Designing a nanobody against an ArnR1-like winged helix-turn-helix protein

The target is an ArnR1-like winged helix-turn-helix domain-containing protein from a Candidatus Bathyarchaeota archaeon.

Target sequence: MKLDFPSGRRGSLVITVTILRAARKGMLKTHLISSVSLSCEQFNRYLGFLKAKGFVEGYGRLYKTTEKGLELISEFESSPLTRSVLTT

Starting nanobody, numbered sequentially along the chain like the target: QVQLVESGGGLVQAGGSLRLSCAASRRTGRIANMAWFRQAPGKEREFVAKILFLLDLPTYGDSVKGRFTISRDKGKNTVYLQMDSLKPEDTAVYYCAAEERRRGGGGYTYDVYWGQGTQVTVSS

A model of the two together, with the target as the first chain:
């Protein structure tokens, strides 16, 4: 089964980074859901993608952002080229 | 210093297709993303397409959506721009850009590098 990056009109990249930032120190799934304005179904698509691609990992009952996830946060927040395209 | 080598430009009739490629070399860090921009005479440089390497996520400028496709070779720092249904308005110098992420101080440093450009001319 192939997992694709979630899509949406609200900027799927922004949603992704929001989840990763919230999970940096480990966070329960229910608390991660409250950090975004998504349905449970939509949120599960994001979390499933992030876990499968190695951006987050399970740690007991918590989900925690991996080193790969931290790199994605850094790119979104600090990359001049990425920021200029997204914030036109 | 990252070095970008572009190829594939040329002259094509309207409705035709071209494929551009760009290879990045001499990097000291990780290439985070690569992009295509274009500049027609008398106009400002315009974003065409970008691919984020961590997500394999392409994004496109509004004027090329549905006609252009950006892709990359997995395991290499090479990107391609497939340009279909070309119009005279697509005539421009196309520039490859790459952004290198390096460790620095207490975080990451990002630098943007540009290729020399390749001419695409679409005749009617």
């Amino acid at each position: 089964m192939k997992l694709d990056f979630p899509s949406g009109r609200r900027g799927s990249l922004v949603i992704t980074v929001t989840i990763l930032r919230a999970a940096r120190k480990g966070m329960l799934k229910t608390h991660l859901i409250s950090s975004v304005s998504l349905s449970c179904e939509q949120f599960n698509r994001y979390l499933g993608f992030l876990k499968a691609k190695g951006f987050v990992e399970g740690y007991g009952r918590l989900y925690k952002t991996t080193e790969k996830g931290l790199e994605l946060i850094s790119e979104f927040e600090s990359s001049p080229l990425t920021r200029s395209v997204l914030t036109t | 210093q990252v070095q970008l080598v572009e190829s594939g430009g040329g002259l094509v009739q309207a409705g035709g297709s071209l494929r551009l490629s760009c290879a990045a070399s001499r990097r000291t860090g990780r290439i985070a993303n690569m992009a295509w921009f274009r500049q027609a005479p008398g106009k400002e440089r315009e974003f065409v397409a970008k691919i984020l390497f961590l997500l394999d996520l392409p994004t496109y400028g509004d004027s090329v959506k549905g006609r252009f496709t950006i892709s990359r070779d997995k395991g290499k720092n090479t990107v391609y721009l497939q340009m279909d249904s070309l119009k005279p308005e697509d005539t421009a110098v196309y520039y490859c850009a790459a952004e290198e992420r390096r460790r620095g101080g207490g975080g990451y440093t990002y630098d943007v590098y540009w290729g020399q450009g390749t001419q695409v001319t679409v005749s009617s």

All structures here are computer models, and the effects on binding are predicted from them rather than measured.

What does R101L+Y110E, in the binder's CDR3, do to the starting design?

Result: Predicted binding is much weaker, and the starting design remains the incumbent. Binder R101 forms a salt bridge with target E71, while Y110 hydrogen-bonds to target S74 and the E75 backbone and lies against S78, S79 and P80. The variant cannot be placed reliably, but leucine cannot form that bridge, and glutamate would probably be repelled by target E75.

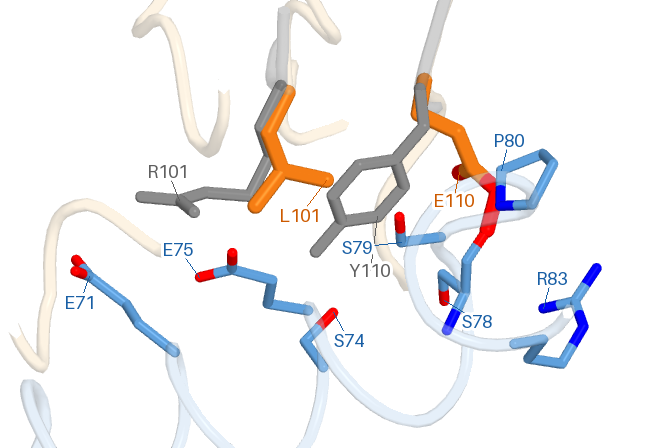
R101L+Y110E near target E71, S74, E75 and S79, with old side chains gray, new ones orange and target residues blue. Throughout, dashed lines are the polar contacts of just the one model drawn; the description keeps to bonds found in a majority of the models.

How does L54Q+E99I compare with the starting design?

Result: It is predicted to bind far more weakly. In CDR2, binder L54 touches target F55, K68, E71 and L72; in CDR3, E99 hydrogen-bonds to target S79 and the L81 backbone. No dependable pose emerges. Glutamine may suit the partly oily patch poorly, and an isoleucine side chain cannot make hydrogen bonds.

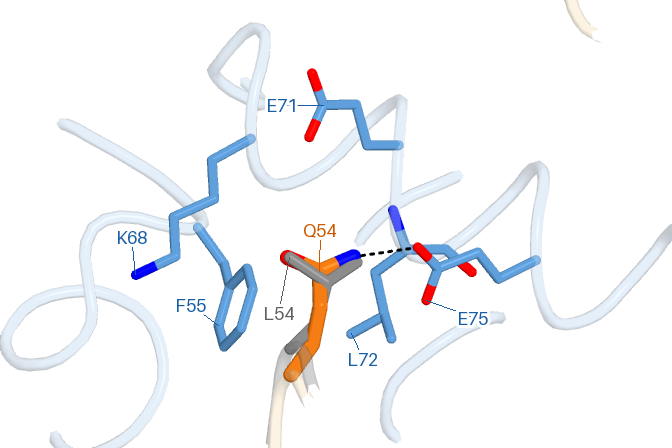
L54Q beside target F55, K68, E71 and L72.

What follows from L55F+P58H, both in CDR2?

Result: Predicted affinity is higher, and this variant becomes the incumbent. The pose shifts. Binder residue 55 leaves target F5 and F49, keeps target F55 and L72, and reaches K68, E71 and E75, taking over much of the place of binder L54. Its backbone and that of binder D56 now hydrogen-bond to target K53. Binder H58 bonds to target D4 through side chain and backbone, where proline had no lasting contact. Both the aromatic packing and the new bonds plausibly help.

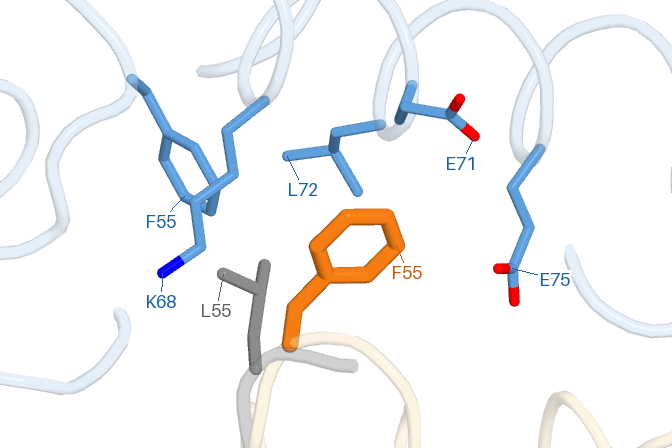
L55F among target F55, K68, E71, L72 and E75, with the old binder laid onto the new pose.

With those changes carried forward, what does F55M+H58R do?

Result: Predicted affinity is much lower. Binder M55 lies against target F5, L13, F49, F55 and L72, much as the original leucine did, and the backbone bonds to target K53 disappear. Binder R58 finds no stable partner, so a positive charge does not automatically replace histidine's bonds to the acidic target D4.

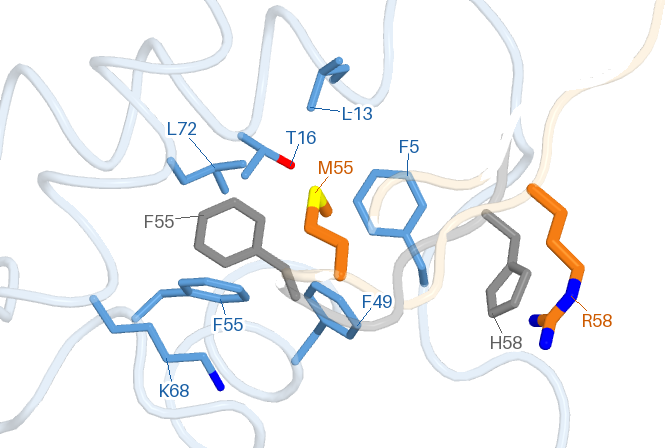
F55M+H58R with target F5, L13, F49, F55 and L72.

What if CDR1 receives A32S+N33S?

Result: The variant is predicted to bind much more weakly. Binder N33 hydrogen-bonds to target E75, whereas S33 only grazes target L81. Binder S32 and Y110 pick up bonds to E75, but binder E99 also comes close to that acid. Repulsion between the two glutamates may offset the replacement bonds.

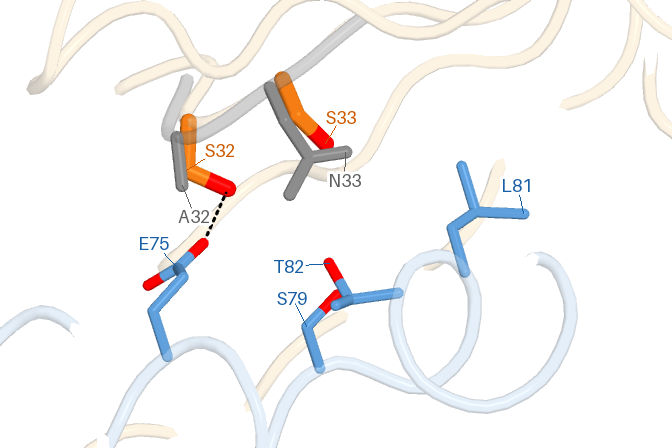
A32S+N33S near target E75, S79 and L81.

How does T59D+V112F, spanning CDR2 and CDR3, fare?

Result: Predicted binding is far weaker. Binder T59 hydrogen-bonds to the backbone of target G8, R9 and R10; D59 retains only the contact with target F5. At binder position 112, the larger phenylalanine trades target P80 for L81. Binder F55 also loses its bond to target K53, suggesting a loosened CDR2.

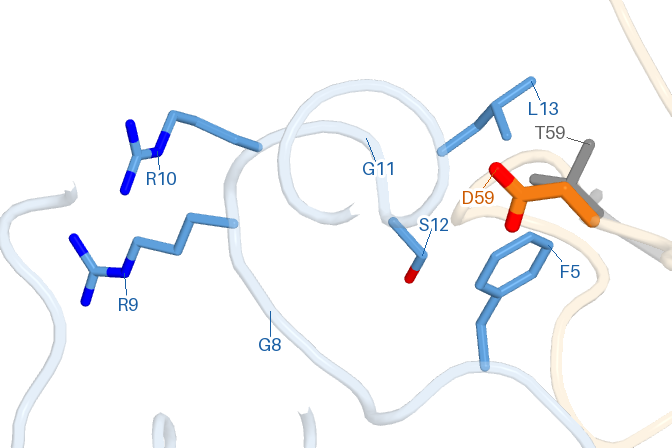
T59D beside target F5, G8, R9 and R10.

What is the effect of L57F+Y108K?

Result: Predicted affinity falls sharply. Binder L57, in CDR2, nestles among target D4, F5, F49, K53 and F55. In a shifted pose, F57 meets target F49, F55, L72 and F76, and the backbone bonds to K53 are lost. The ring may be too bulky for leucine's place. In CDR3, K108 gains a hydrogen bond to target S74, which tyrosine only brushed, but this does not rescue the pair.

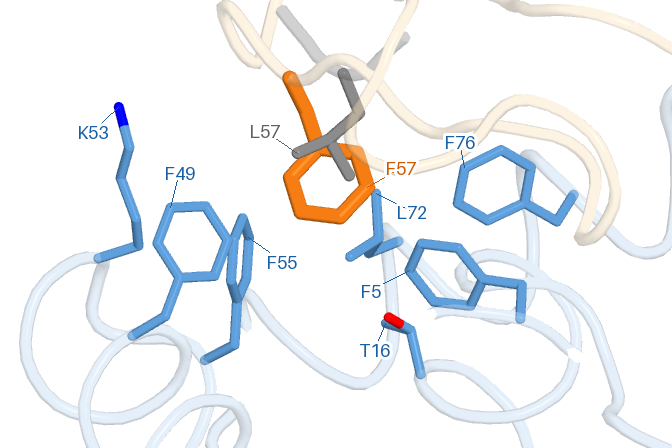
L57F among target F5, F49, F55, L72 and F76.

What about L57I+Y110E?

Result: This variant is predicted to bind far more weakly. It has no trustworthy pose, so only the old contacts offer clues. Isoleucine branches nearer the backbone and may fit the aromatic pocket around binder L57 less well. Glutamate replaces a ring resting on target E75, S78 and S79 with a charge that E75 should repel.

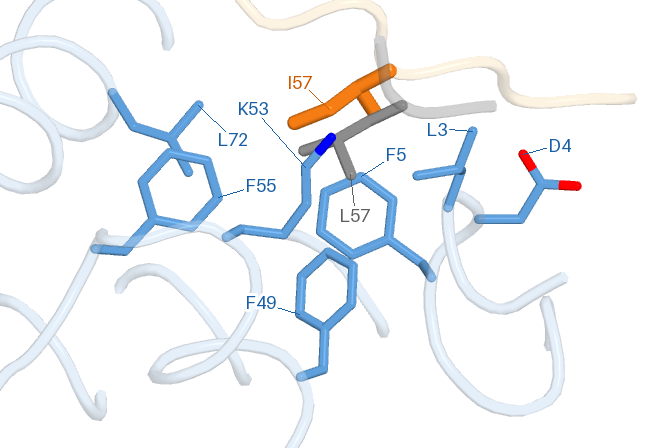
L57I near target D4, F5, F49, K53 and F55.

How does F55L+Y110W compare with the incumbent?

Result: Predicted binding is much weaker. Binder W110 keeps tyrosine's partners and adds target S74 and P80. However, the pose shifts, binder L55 returns to target F5 and F49, and the backbone bonds to target K53 vanish. Broader contact in CDR3 apparently cannot make up for the rearranged CDR2.

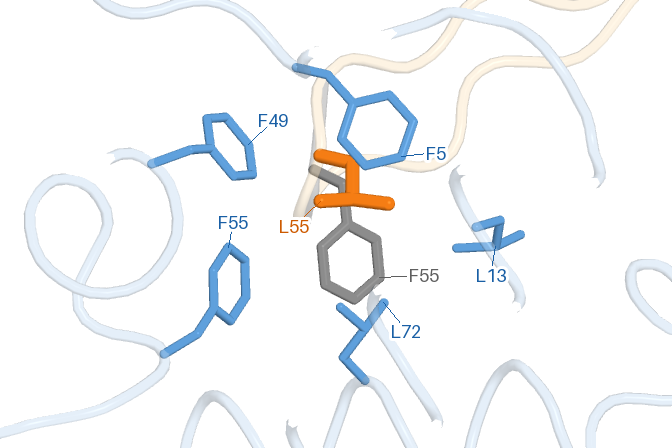
F55L with target F5, F49, F55 and L72, the old binder overlaid on the new pose.

What happens with L57I+A97G?

Result: Predicted affinity is far lower. Binder A97, at the base of CDR3, touches target L81; glycine removes that methyl group and makes the backbone more flexible. With no reliable pose, the cause is uncertain, although a second setback involving I57 suggests that its pocket is sensitive to shape.

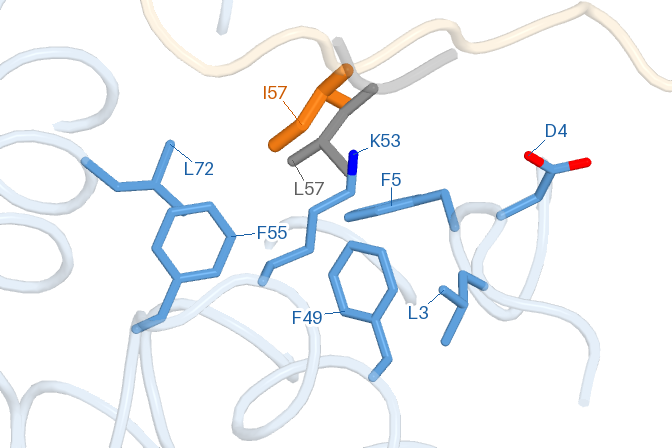
L57I beside target L3, F5, F49 and F55.

What does Y110A+V112I do in CDR3?

Result: The variant is predicted to bind much more weakly. In the incumbent, binder Y110 covers target E75, S78 and S79, and V112 meets target P80. The new contacts cannot be assigned, but alanine is probably too small to cover the same surface. The contribution of isoleucine is unknown.

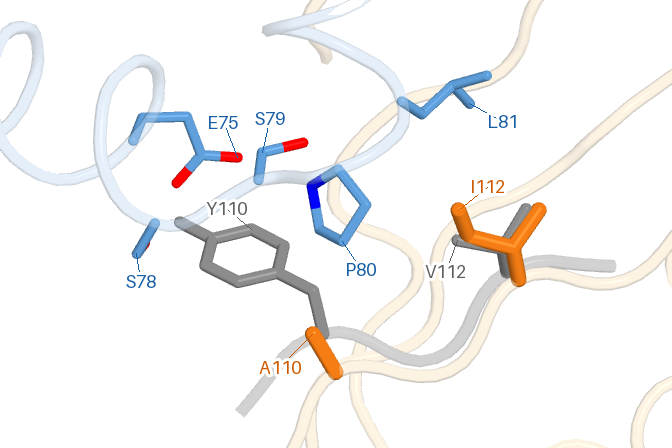
Y110A+V112I near target E75, S78, S79 and P80.

What if Y108F+Y110F removes the hydroxyl groups from these CDR3 tyrosines?

Result: Predicted binding is weaker, though the drop is smaller than the earlier ones. Binder F108 settles against target S74, while F110 keeps target S78 and S79 but loses E75. Binder R101 gains a salt bridge to that glutamate. The rings seem to preserve much of the fit, with one or both hydroxyls adding something more.

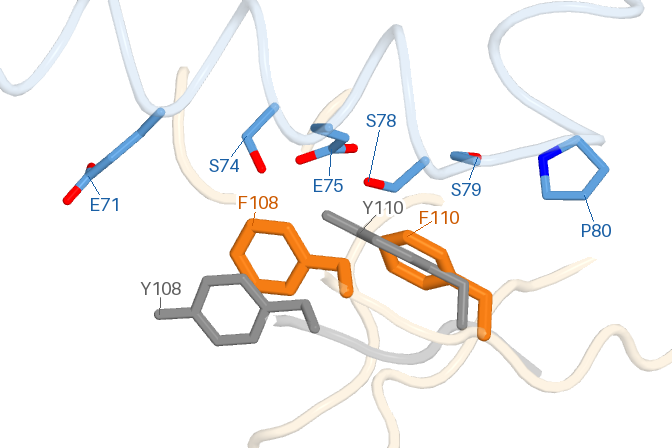
Y108F+Y110F alongside target S74, E75, S78 and S79.

How does L52I+D56E, in CDR2, affect the design?

Result: Predicted affinity is much lower. Binder L52 only skims target L72, E75 and T82, and D56 bonds to target K53 through its backbone, which glutamate could also do. No convincing pose is found, and the old contacts do not explain so large a loss.

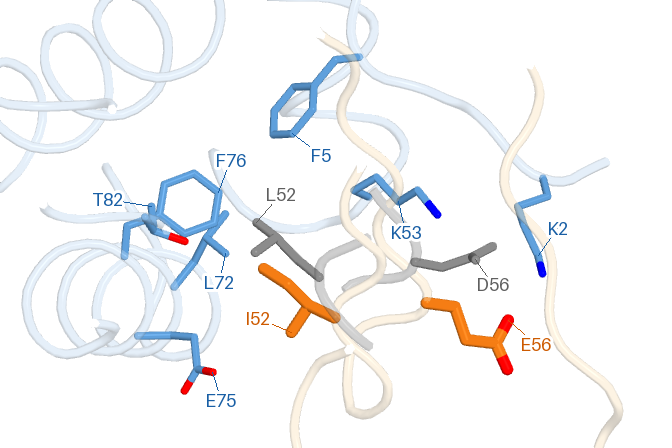
L52I+D56E with target K53, L72, E75 and T82.

What comes of T59I+A98V?

Result: The variant is predicted to bind more tightly and becomes the incumbent. Binder I59 gives up threonine's hydrogen bonds but keeps target F5 and rests against R9, R10 and L13, so nonpolar contact may compensate. In CDR3, binder V98 hardly reaches target L81, just like alanine. Any benefit from it would presumably be indirect, perhaps through support of the loop.

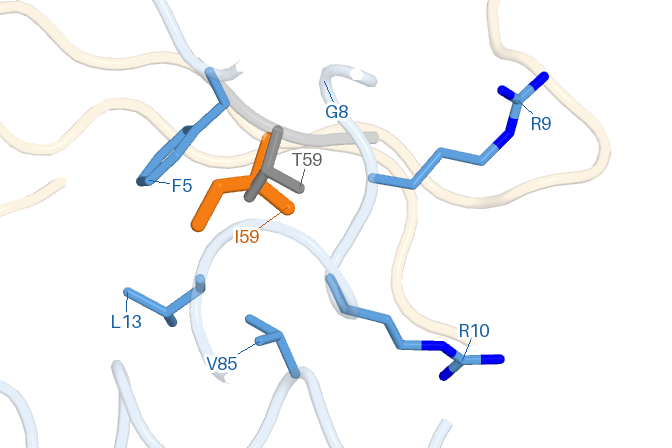
T59I among target F5, R9, R10 and L13.

Starting from this incumbent, what does I59Y+Y110H do?

Result: Predicted binding is far weaker. Binder Y59 keeps target F5 and L13 but loses R9 and R10, while H110 meets target P80 in place of S78 and S79. Binder H58 also loses its backbone bond to target D4. A large ring at position 59 may displace its neighbours, and histidine may cover tyrosine's site poorly.

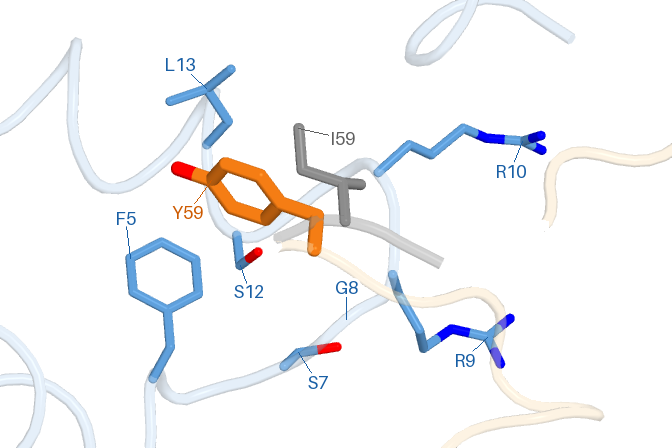
I59Y near target F5, R9, R10 and L13.

How does L52N+I59T, within CDR2, fare?

Result: Predicted affinity is higher, making this the incumbent. Binder N52 hydrogen-bonds to target E75, which leucine scarcely touched. The restored T59 contacts target R9 and R10 but not F5 or L13. Elsewhere, binder A35 gains target L81, binder F37 gains target V85, and binder L54 takes over the E75 contact from its neighbour F55. An amide donor facing an acid is a plausible reason for the gain, though neither change is tested alone.

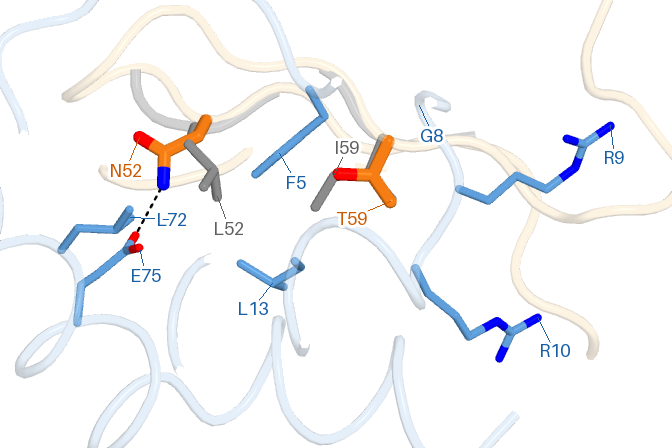
L52N+I59T with target F5, R9, R10 and E75.

With N52 and T59 in place, what is the effect of F55H+Y110K?

Result: The variant is predicted to bind far more weakly. Binder H55 stays against target F55, K68 and L72 but loses E71 and the backbone bond to K53. Binder K110 forms a salt bridge with target E75 and bonds to S78, yet binder N52 loses its bond to E75 and binder H58 its backbone bond to target D4. The new charge pair seems a poor exchange for these CDR2 contacts.

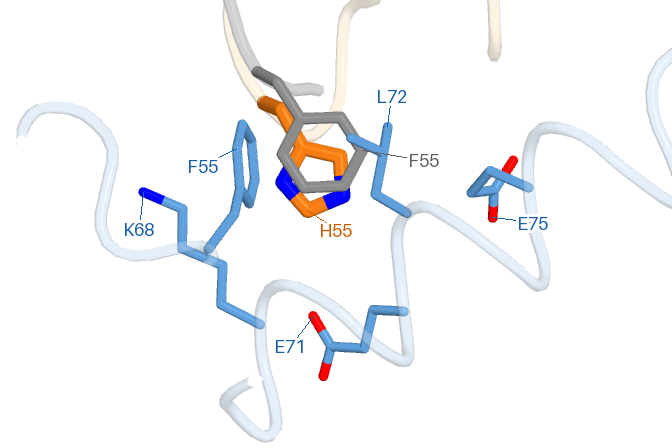
F55H beside target F55, K68, E71 and L72.

What if L57F+Y110W enlarges both side chains?

Result: Predicted affinity is much lower. Binder W110 keeps tyrosine's contacts and adds hydrogen bonds to target S78. Binder F57, however, leaves target D4, F5, F49 and K53 for L3, L13 and L72, keeping only target F55. Binder A35 also loses target L81, and binder F37 loses target S84 and V85. Again, phenylalanine appears unable to sit where leucine does.

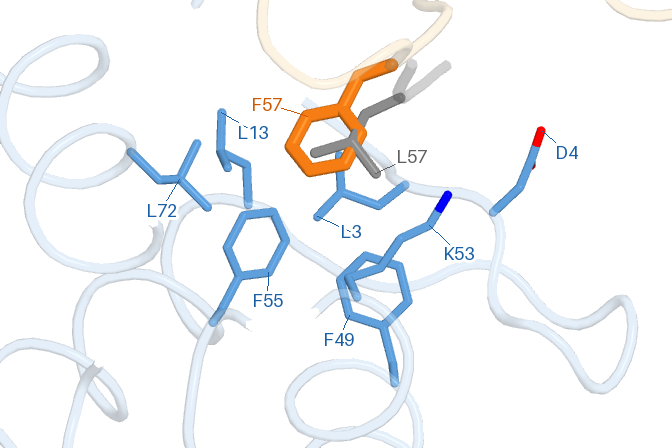
L57F among target L3, L13, F49, F55 and L72.

What does E99D+Y110R do in CDR3?

Result: Predicted binding is far weaker, and the incumbent stands. Despite lying near target E75, binder E99 hydrogen-bonds to target S79 and the L81 backbone, while Y110 covers target E75, S78, S79 and P80. The variant yields no reliable pose. Aspartate may be too short for those bonds, and flexible arginine may be a poor substitute for the ring.

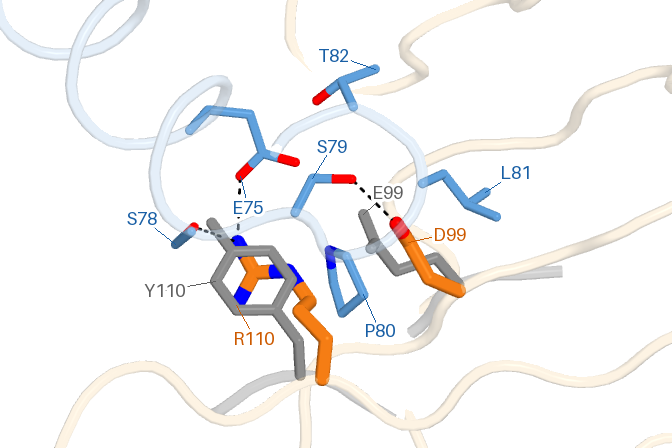
E99D+Y110R near target E75, S78, S79, P80 and L81.

The best design overall carries L52N+L55F+P58H+A98V. Its interface is modelled with confidence, and it is predicted to bind much more tightly than the starting nanobody.

Final sequence: QVQLVESGGGLVQAGGSLRLSCAASRRTGRIANMAWFRQAPGKEREFVAKINFLFDLHTYGDSVKGRFTISRDKGKNTVYLQMDSLKPEDTAVYYCAVEERRRGGGGYTYDVYWGQGTQVTVSS

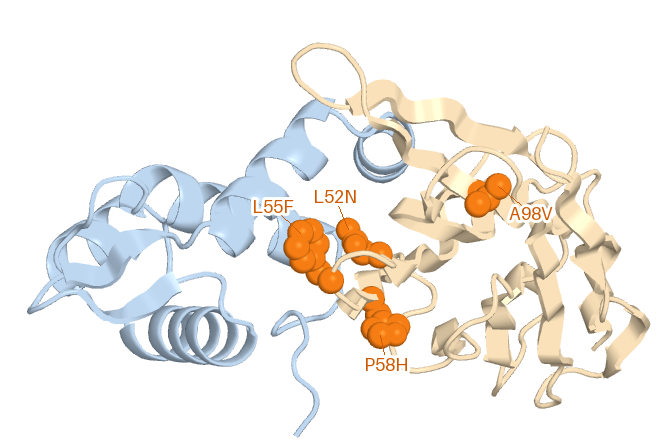
The whole final complex, with the target pale blue, the binder pale orange and side chains that differ from the start as orange spheres.

Because every variant pairs two changes, preferences at single positions remain inferences. The predictions favor a CDR2 that combines closely fitted nonpolar side chains with hydrogen bonds. Binder F55 lies against target F55, K68, E71 and L72 and bonds through its backbone to K53, while binder L57 fills the pocket lined by target F5, F49 and F55. Around them, the favored designs pair binder H58 with target D4, and binder N33 and N52 with target E75. Position 59 accepts compact, branched threonine or isoleucine beside target R9 and R10.

In CDR3, the predictions favor glutamate at 99 reaching target S79 and the L81 backbone, arginine at 101 pairing with target E71, and tyrosine at 110 covering target E75 and S78 through P80. Nonpolar binder A35, F37, F47, A97 and V112 gather around target L81 and V85; binder V98 is retained without a clear contact role.

The predictions argue against variants that enlarge or rebranch binder L57, replace binder F55, H58, E99 or Y110, or put aspartate or tyrosine at 59. Above all, they favor keeping CDR2 seated against target D4 and K53, since contacts gained elsewhere repeatedly fail to make up for disturbing it.